# Recognition of a Trm112 family protein by a nanobody

A surface that mixes exposed aliphatic side chains with charged residues poses a double problem: a binder must cover the hydrophobic patch while leaving nearby polar groups paired or solvated. The site considered here, on a Trm112 family protein from a Nitrososphaeria archaeon, is of this kind. All structures and binding effects described are computed rather than measured.

Target sequence: MRYRLMDILLCPVCRNYPLELHVFEEHEAKPAEEPKETCEVYCSYKNIKPSDVERKSLLESCRSCLNVKIKWGMIVCRKCGRWFPISDEIPVMLPDELRKAKDDKDFLKMFEKKAPAEVVSGGKPTHL

Starting nanobody: QVQLVESGGGSVQAGGSLRLSCAASGSTFDYYSMAWFRQAPGKGREGVAVIAGKTYYADAVKGRFTISQDNAKNTLYLQMNSLKPEDTAMYYCAASNLFLRARLPRFKEYVDYWGQGTQVTVSS

Modelled complex:
């Protein structure tokens, strides 16, 4: 998963935007394309609003952004309290009826020390 | 896994109308962002319209085309009015596992499922 996805990603349940990103592991990956534009609303790579910085400076950091992929992480919707795993570079953005509680608990156990404590203990659809 | 099947293509004279349909099987549209793409001969596949929280249209079709979906029938529609010869293309239904508030170029990066397409031919 690229950081840039967070600029356009909605909660699959409540359609909330923007979502919260937690990165547990990232790796270097060659970019598929040169950056032509910055993110519009939220730069999750620098954790800033694009409107708060000079466009040329931000566009330069987008080159670095496109050199990394997120391997493991978590996406949190603060409107409905749901969380979604980033598993082996894939954001698994499933509604509740397609979630498997055992797999979710295994993921939370694996990243218990890195994930937000309130999500581990009280997140939806599944918590420890 | 979802399978997408387009219908409603055909030949029409300039100024005419067509309504494309895309039926899904294997899952419900409630779990996907849906879009229409088209490919003219010798060109790349380009976005036409997307539904994902909001609707977005390509500039070339704004005011003439309307994307809609009927979740009860698990069907996506494209109403095409005031058709022009440059609208001649193969039209594809597309779905993403992600809900995206994206302009059409960004949406294409995240398409997980494509239909086989339906041909639209607009004669002058």
């Amino acid at each position: 998963m690229r950081y840039r996805l967070m600029d356009i990603l909605l909660c699959p349940v409540c359609r909330n935007y923007p979502l919260e990103l937690h990165v547990f592991e990232e790796h270097e990956a060659k970019p598929a394309e040169e950056p032509k534009e910055t993110c519009e609303v939220y730069c999750s790579y620098k954790n800033i609003k694009p409107s708060d910085v000079e466009r040329k400076s931000l566009l330069e950091s987008c080159r670095s952004c496109l050199n990394v992929k997120i391997k493991w992480g978590m996406i949190v919707c603060r409107k409905c309290g749901r969380w979604f795993p980033i598993s082996d570079e894939i954001p698994v953005m499933l509604p509740d009826e397609l979630r498997k509680a055992k797999d979710d608990k295994d993921f939370l156990k694996m990243f218990e020390k890195k994930a937000p404590a309130e999500v581990v203990s009280g997140g939806k659809p599944t918590h420890l | 896994q979802v399978q997408l099947v387009e219908s409603g293509g055909g030949s029409v004279q300039a100024g005419g109308s067509l309504r494309l349909s895309c039926a899904a099987s294997g899952s419900t549209f409630d779990y996907y962002s849906m879009a229409w793409f088209r490919q003219a001969p010798g060109k790349g596949r380009e976005g036409v319209a997307v539904i994902a929280g909001k609707t977005y249209y390509a500039d070339a079709v704004k005011g003439r085309f309307t994307i809609s979906q009927d979740n009860a029938k698990n069907t996506l529609y494209l109403q095409m009015n005031s058709l022009k010869p440059e609208d001649t293309a193969m039209y594809y239904c597309a779905a993403s596992n992600l809900f995206l508030r994206a302009r059409l170029p960004r949406f294409k990066e995240y398409v997980d499922y494509w239909g086989q397409g339906t041909q639209v031919t607009v004669s002058s």

Residues are numbered sequentially along each chain, not by an antibody scheme. Initially, the binder's third complementarity-determining loop (CDR3) covers the target's helical Leu5 and Ile8 and the adjoining Leu9 and Leu10, with arginines reaching target Glu37 and Glu40. CDR1 meets a second patch around target Pro95. Each step mutates the parent sequence, meaning the best design so far.

## The aliphatic patch and its margins

Step 1, F99Y/Y110E in CDR3, is predicted to destabilize the complex severely. In the parent sequence, Phe99 lies against target Leu10, Pro12 and Arg15, while Tyr110 covers target Leu5 and Ile8. The mutant cannot be placed reliably, so its contacts are unknown. A carboxylate facing aliphatic side chains is a plausible liability, although the added hydroxyl may also contribute.

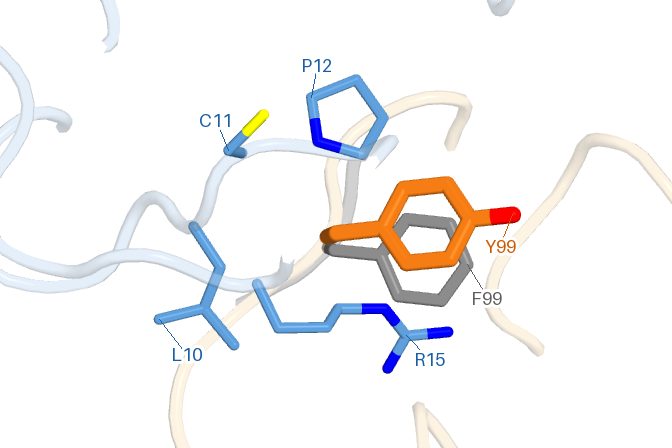
F99Y beside target Leu10, Pro12 and Arg15, with the old side chain gray, the new one orange and target residues blue. Only one of the repeated predictions is pictured each time, with dashes for its possible hydrogen bonds; the text follows the consensus of the predictions, so the two can differ.

Step 2 combines Y31E/L100M, in CDR1 and CDR3, and predicted affinity falls. Glu31 gives up the tyrosine's packing on target Pro95, Glu97 and Leu98 and its hydrogen bond to Glu97, perhaps because the acids repel. Met100 retains the leucine's contact with target Ile8 but loses Leu9.

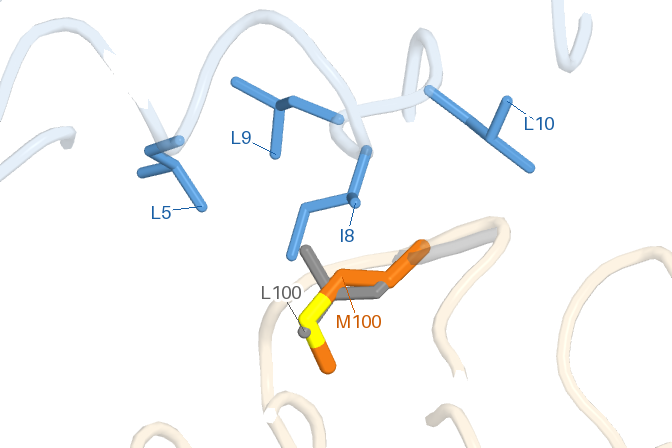
L100M with target Leu5, Ile8, Leu9 and Leu10.

In step 3, G53F/R106F is disfavored by the calculation. In CDR2, Phe53 reaches target Leu10 and Arg15, where glycine only grazes Leu10, but binder Phe99 loses its own Leu10 contact. In CDR3, Phe106 makes no lasting contact, forfeiting the arginine's hydrogen bond to the target Arg4 backbone and its packing against Ile8.

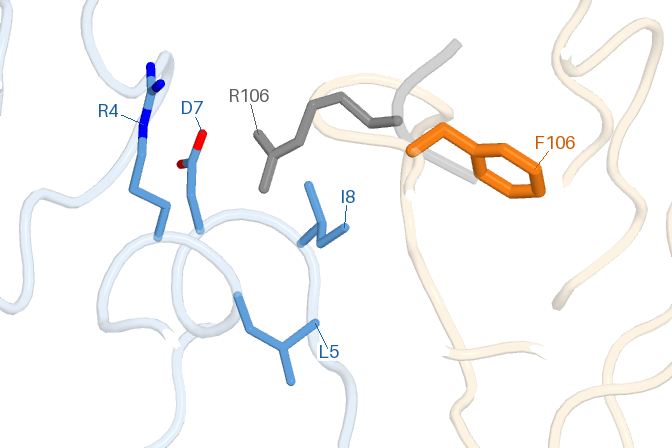
R106F with target Arg4, Asp7 and Ile8.

Step 4, Y31F/L100P, is predicted to diminish binding sharply, and no dependable bound arrangement emerges. Phenylalanine lacks the hydroxyl that can bond to target Glu97, while proline constrains the backbone and removes the leucine resting on target Ile8 and Leu9. Either change could matter.

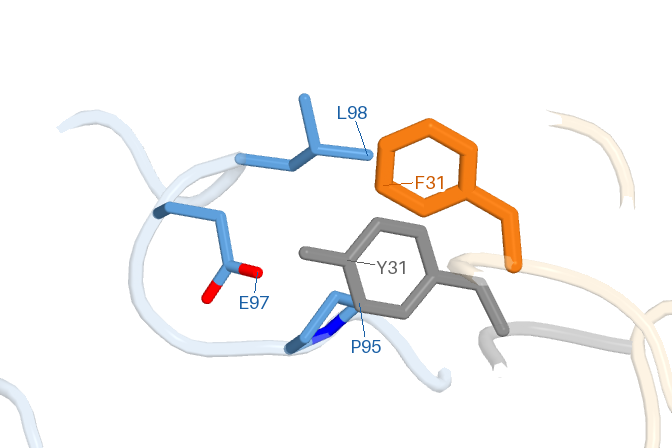
Y31F with target Pro95, Glu97 and Leu98.

Step 5, L98I/L100P in CDR3, is expected to hurt. Binder Ile98 keeps target Leu5 and Leu9 but loses Met93, and Pro100 merely brushes target Ile8 and Leu10. Gains elsewhere, including a salt bridge from Arg101 to target Asp7, apparently cannot offset the thinner hydrophobic packing.

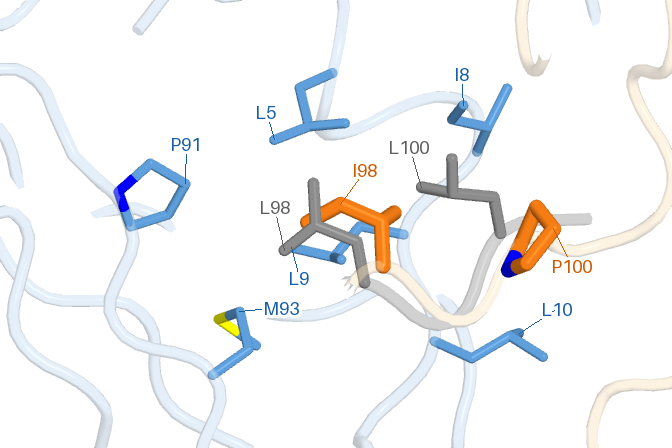
L98I/L100P with target Leu5, Ile8, Leu9 and Met93.

## CDR2 and the acidic rim

With G53D/Y56N in CDR2, step 6, predicted affinity rises, and this variant becomes the parent sequence. Asp53 rests against target Leu10, which glycine scarcely reaches, while position 56 has no persistent contact before or after. A short side chain may fill spare room at the edge, but the contributions of the mutations cannot be separated.

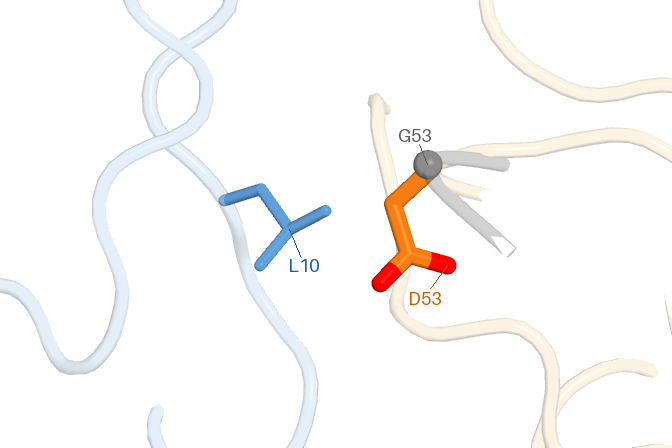
G53D beside target Leu10.

Step 7 introduces Y32V/R101W, which is predicted to destabilize the complex. Position 32, in CDR1, has no steady partner in either form. In CDR3, Trp101 preserves the main-chain hydrogen bond with target Ile8 and lies against Ile8, Leu10 and Tyr17. It lacks the arginine's salt bridge to target Glu40 and hydrogen bonds to Tyr17 and the Asp7 backbone, suggesting that bulk substitutes poorly for polar pairing.

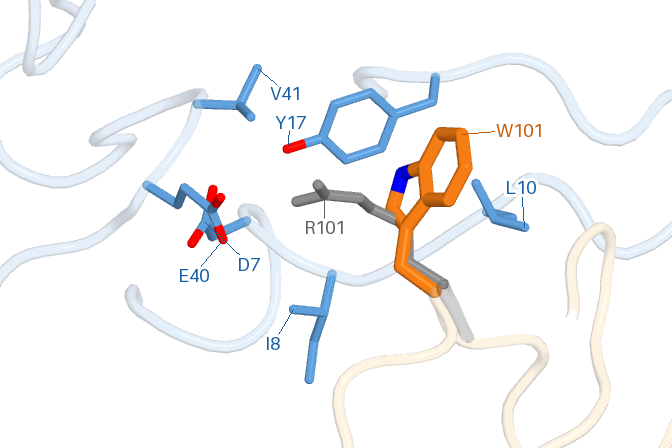
R101W with target Asp7, Ile8, Tyr17 and Glu40.

Step 8, K54G/P105S, is favored by the calculation, and both mutations are carried forward. Ser105 in CDR3 forms a hydrogen bond to target Glu37, where proline has no stable contact. Position 54 in CDR2 stays unengaged. The benefit could come from the new bond or from greater freedom in either loop.

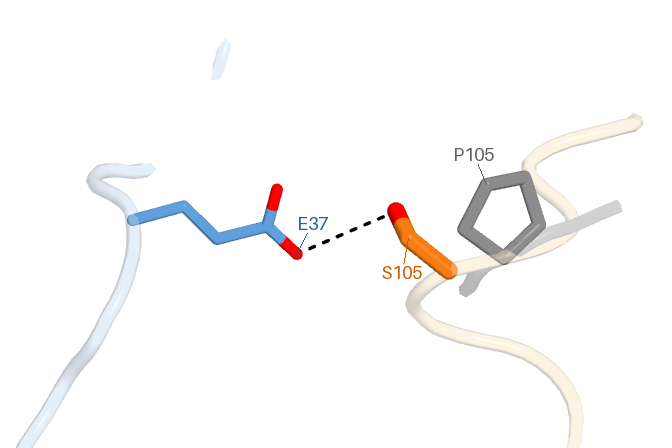
P105S beside target Glu37.

## CDR3 along the target helix

In step 9, L98Y/R106Y is predicted to diminish binding. Binder Tyr98 exchanges target Leu5 for packing and a backbone hydrogen bond at Pro91. Tyr106 hydrogen-bonds to target Arg4 and the Thr38 and Cys39 backbones, but surrenders the Asp7 salt bridge that arginine makes in this parent sequence. Binder Phe29, in CDR1, also leaves target Pro95 and Leu98. New contacts evidently need not repay those they displace.

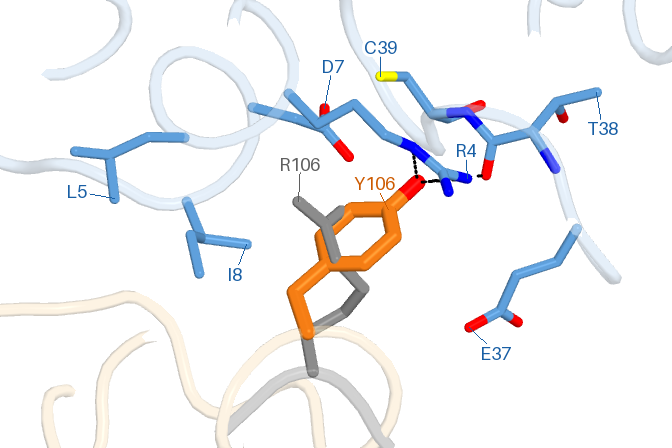
R106Y with target Arg4, Asp7, Thr38 and Cys39.

Step 10 makes R103Y/Y110L in CDR3, and predicted affinity drops. Tyr103 trades a salt bridge with target Glu40 for packing against Ile8. Leu110 still touches target Leu5 and Ile8, though it may cover them less fully than a ring. Elsewhere, binder Phe29 disengages and Ser105 loses its hydrogen bond.

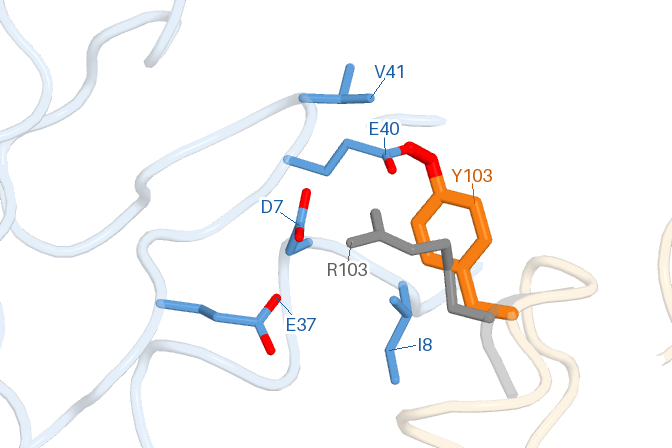
R103Y with target Ile8, Glu37 and Glu40.

Step 11, L100R/S105L, is strongly disfavored by the calculation, which finds no trustworthy placement for the mutant. Arginine brings charge to a position facing target Ile8 and Leu9, and the Leu105 side chain cannot hydrogen-bond to target Glu37. Desolvating that charge is a likely cost, though it is not tested alone.

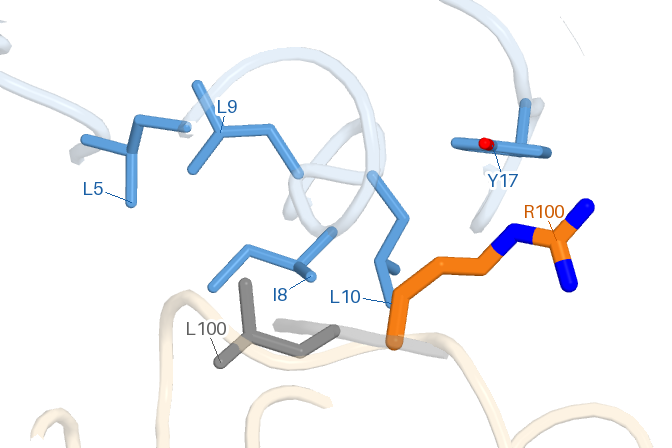
L100R with target Ile8, Leu9 and Leu10.

L100G/Y110F, in step 12, is expected to hurt substantially. Phe110 retains the tyrosine's partners, target Leu5 and Ile8, whereas Gly100 only skims the surface that leucine covers. Binder Phe29 loses its packing, and Arg106 leaves target Ile8. The missing leucine side chain seems the likelier cause, and a new salt bridge from Asp53 to target Arg15 does not compensate.

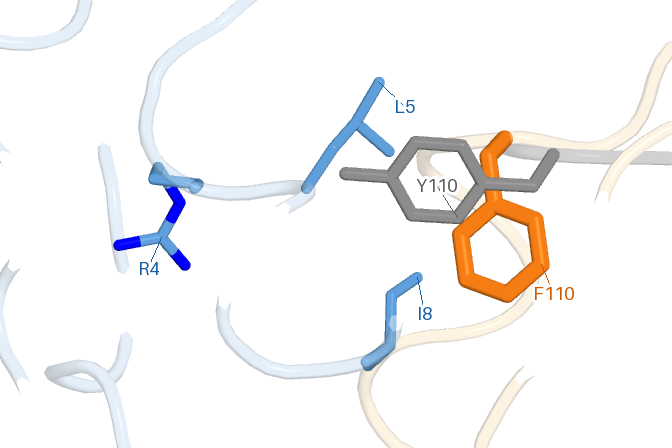
Y110F with target Arg4, Leu5 and Ile8.

## The CDR1 patch and the center of CDR3

Step 13, F29H/R103Y, leaves predicted affinity essentially unchanged, and the parent sequence is retained. His29 keeps the packing against target Pro95 and Leu98 and adds a hydrogen bond to Glu97. Tyr103 again exchanges target Glu40 for Ile8, while hydrogen bonds from Arg101 to target Tyr17 and Ser105 to target Glu37 lapse. Gains and losses may cancel, or both mutations may be nearly neutral.

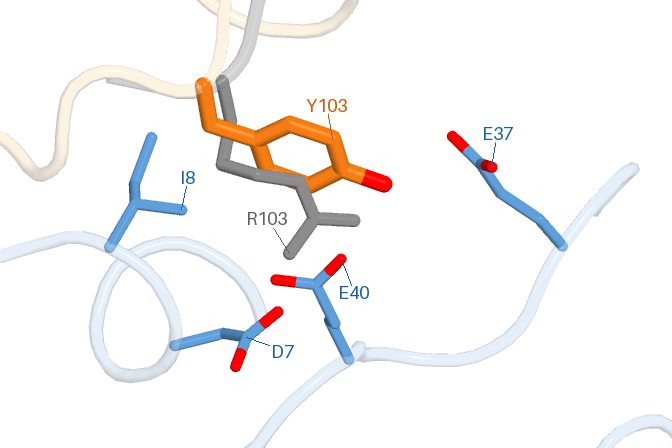
R103Y with target Asp7, Ile8, Glu37 and Glu40.

Step 14, F29Y/A52S, is predicted to boost binding and supplies the new parent sequence. Tyr29 covers target Pro95 and Leu98 as phenylalanine does, and Ser52 in CDR2 just reaches target Arg15, where alanine has no steady contact. Binder Phe99 gains target Pro12, while Ser105 loses its bond to target Glu37. These small shifts do not clearly explain the result.

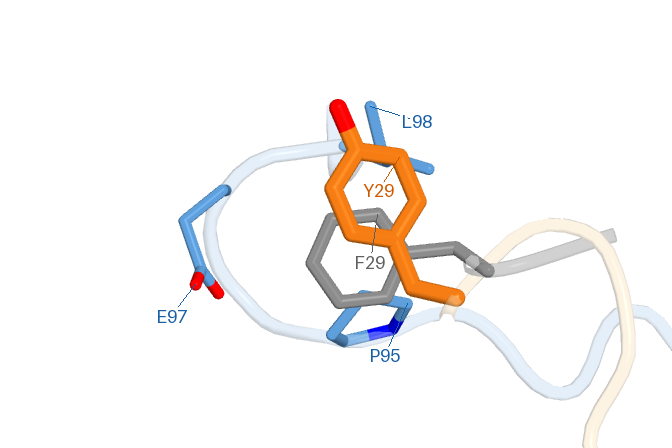
F29Y with target Pro95, Glu97 and Leu98.

In step 15, R101W/R106W is predicted to destabilize the complex. Both tryptophans find surface to cover: target Ile8, Leu10 and Tyr17 for Trp101, and target Arg4, Ile8, Thr38 and Cys39 for Trp106. However, the arginines' salt bridges to target Glu40 and Asp7 disappear, consistent with a preference for positive charge along this acidic rim.

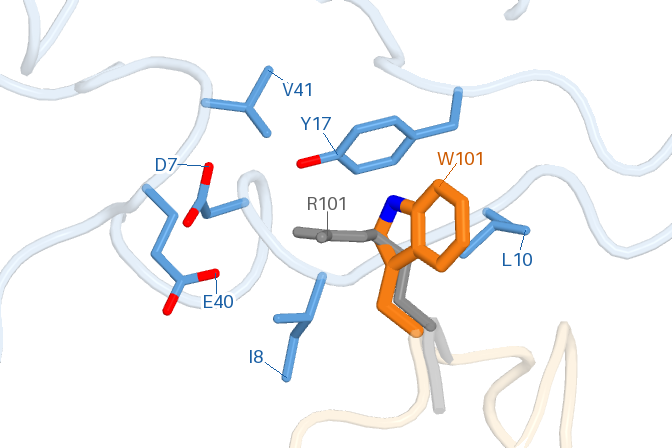
R101W with target Ile8, Leu10, Tyr17 and Glu40.

Step 16 brings Y29N/L98Q, and predicted affinity falls. Asn29 no longer holds target Pro95 and Leu98. Binder Gln98 keeps target Leu9 but releases Leu5 and Met93, and Tyr32 loses a contact with target Pro12. Both mutations present amides to nonpolar surfaces, which probably offer little in return for the water they displace.

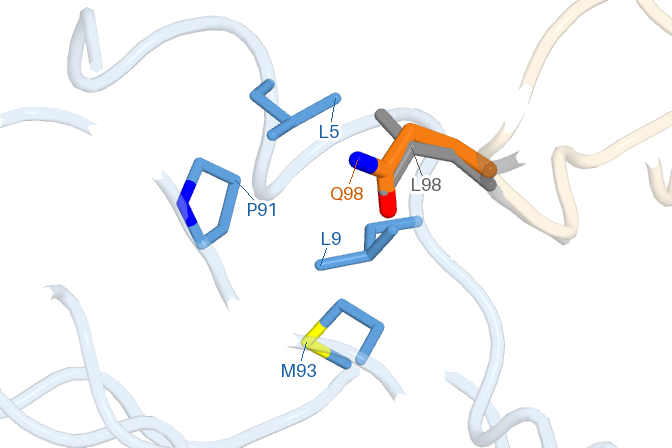
Binder L98Q with target Leu5, Leu9 and Met93.

Y29M/R101F, in step 17, is predicted to diminish binding greatly. Met29 fails to settle on the target Pro95 patch, although binder Tyr31 now engages it. Phe101 preserves the arginine's packing and main-chain bond but loses its polar links to target Asp7, Tyr17 and Glu40. Binder Tyr32 and Phe99 both leave target Pro12, so the penalty may reflect losses across the site.

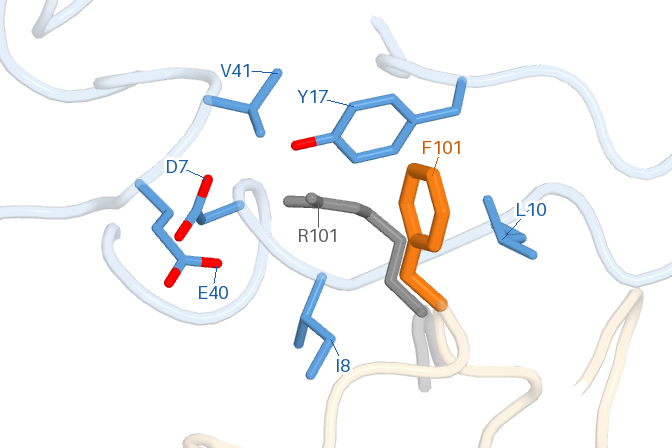
R101F with target Asp7, Ile8, Tyr17 and Glu40.

Step 18, F99I/R101H, is heavily disfavored by the calculation. Ile99 keeps the phenylalanine's partners, including the main-chain bond with target Leu10. His101, shorter than arginine and probably neutral, retains the packing but loses the polar links to target Asp7, Tyr17 and Glu40. Binder Tyr29 and Tyr32 also lose target Pro95 and Pro12, respectively. Position 101 is the more obvious suspect, but a poorer fit of isoleucine cannot be excluded.

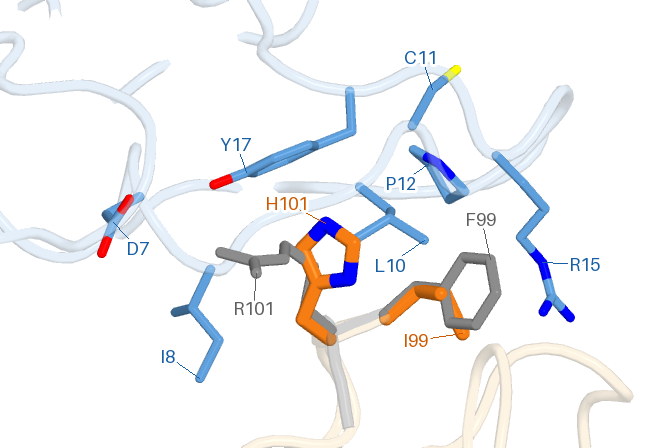
F99I/R101H with target Ile8, Leu10, Pro12 and Tyr17.

## The interface as a whole

The best design overall comes from step 14 and carries F29Y/A52S/G53D/K54G/Y56N/P105S. The calculation favors it strongly over the starting nanobody and models its interface with confidence.

Final nanobody: QVQLVESGGGSVQAGGSLRLSCAASGSTYDYYSMAWFRQAPGKGREGVAVISDGTNYADAVKGRFTISQDNAKNTLYLQMNSLKPEDTAMYYCAASNLFLRARLSRFKEYVDYWGQGTQVTVSS

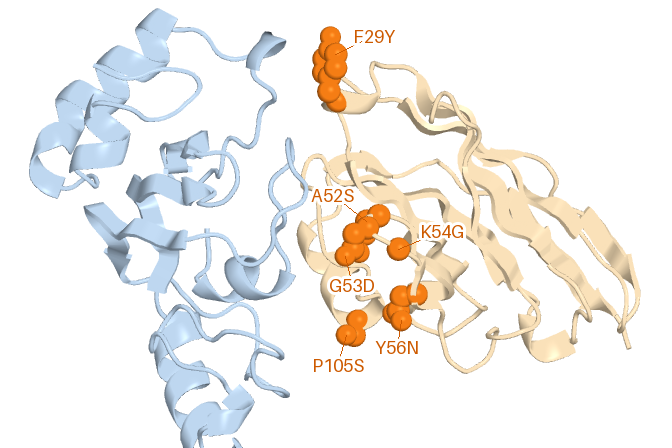
The final complex, with the target pale blue, the binder pale orange and side chains that differ from the start as orange spheres.

Because mutations are tested in pairs, preferences at single positions remain inferences. The predictions favor a hydrophobic CDR3 core: binder Leu98, Leu100 and Tyr110 over the patch formed by target Leu5, Ile8, Leu9 and Met93, with Phe99 against target Leu10, Pro12 and Arg15. Main-chain hydrogen bonds from binder positions 99 and 101 align the loop.

Around this core, they favor arginine at binder position 101, linking target Asp7, Tyr17 and Glu40, and at 106, pairing with target Asp7. Binder Arg103 also pairs with target Glu40 but appears more replaceable. An aromatic ring at binder position 29 suits the target Pro95 patch, and the other retained mutations place glycine or small polar residues at the periphery. The calculations argue against combinations that shrink the core side chains, make them polar or charged, or exchange binder Arg101 and Arg106 for aromatic residues.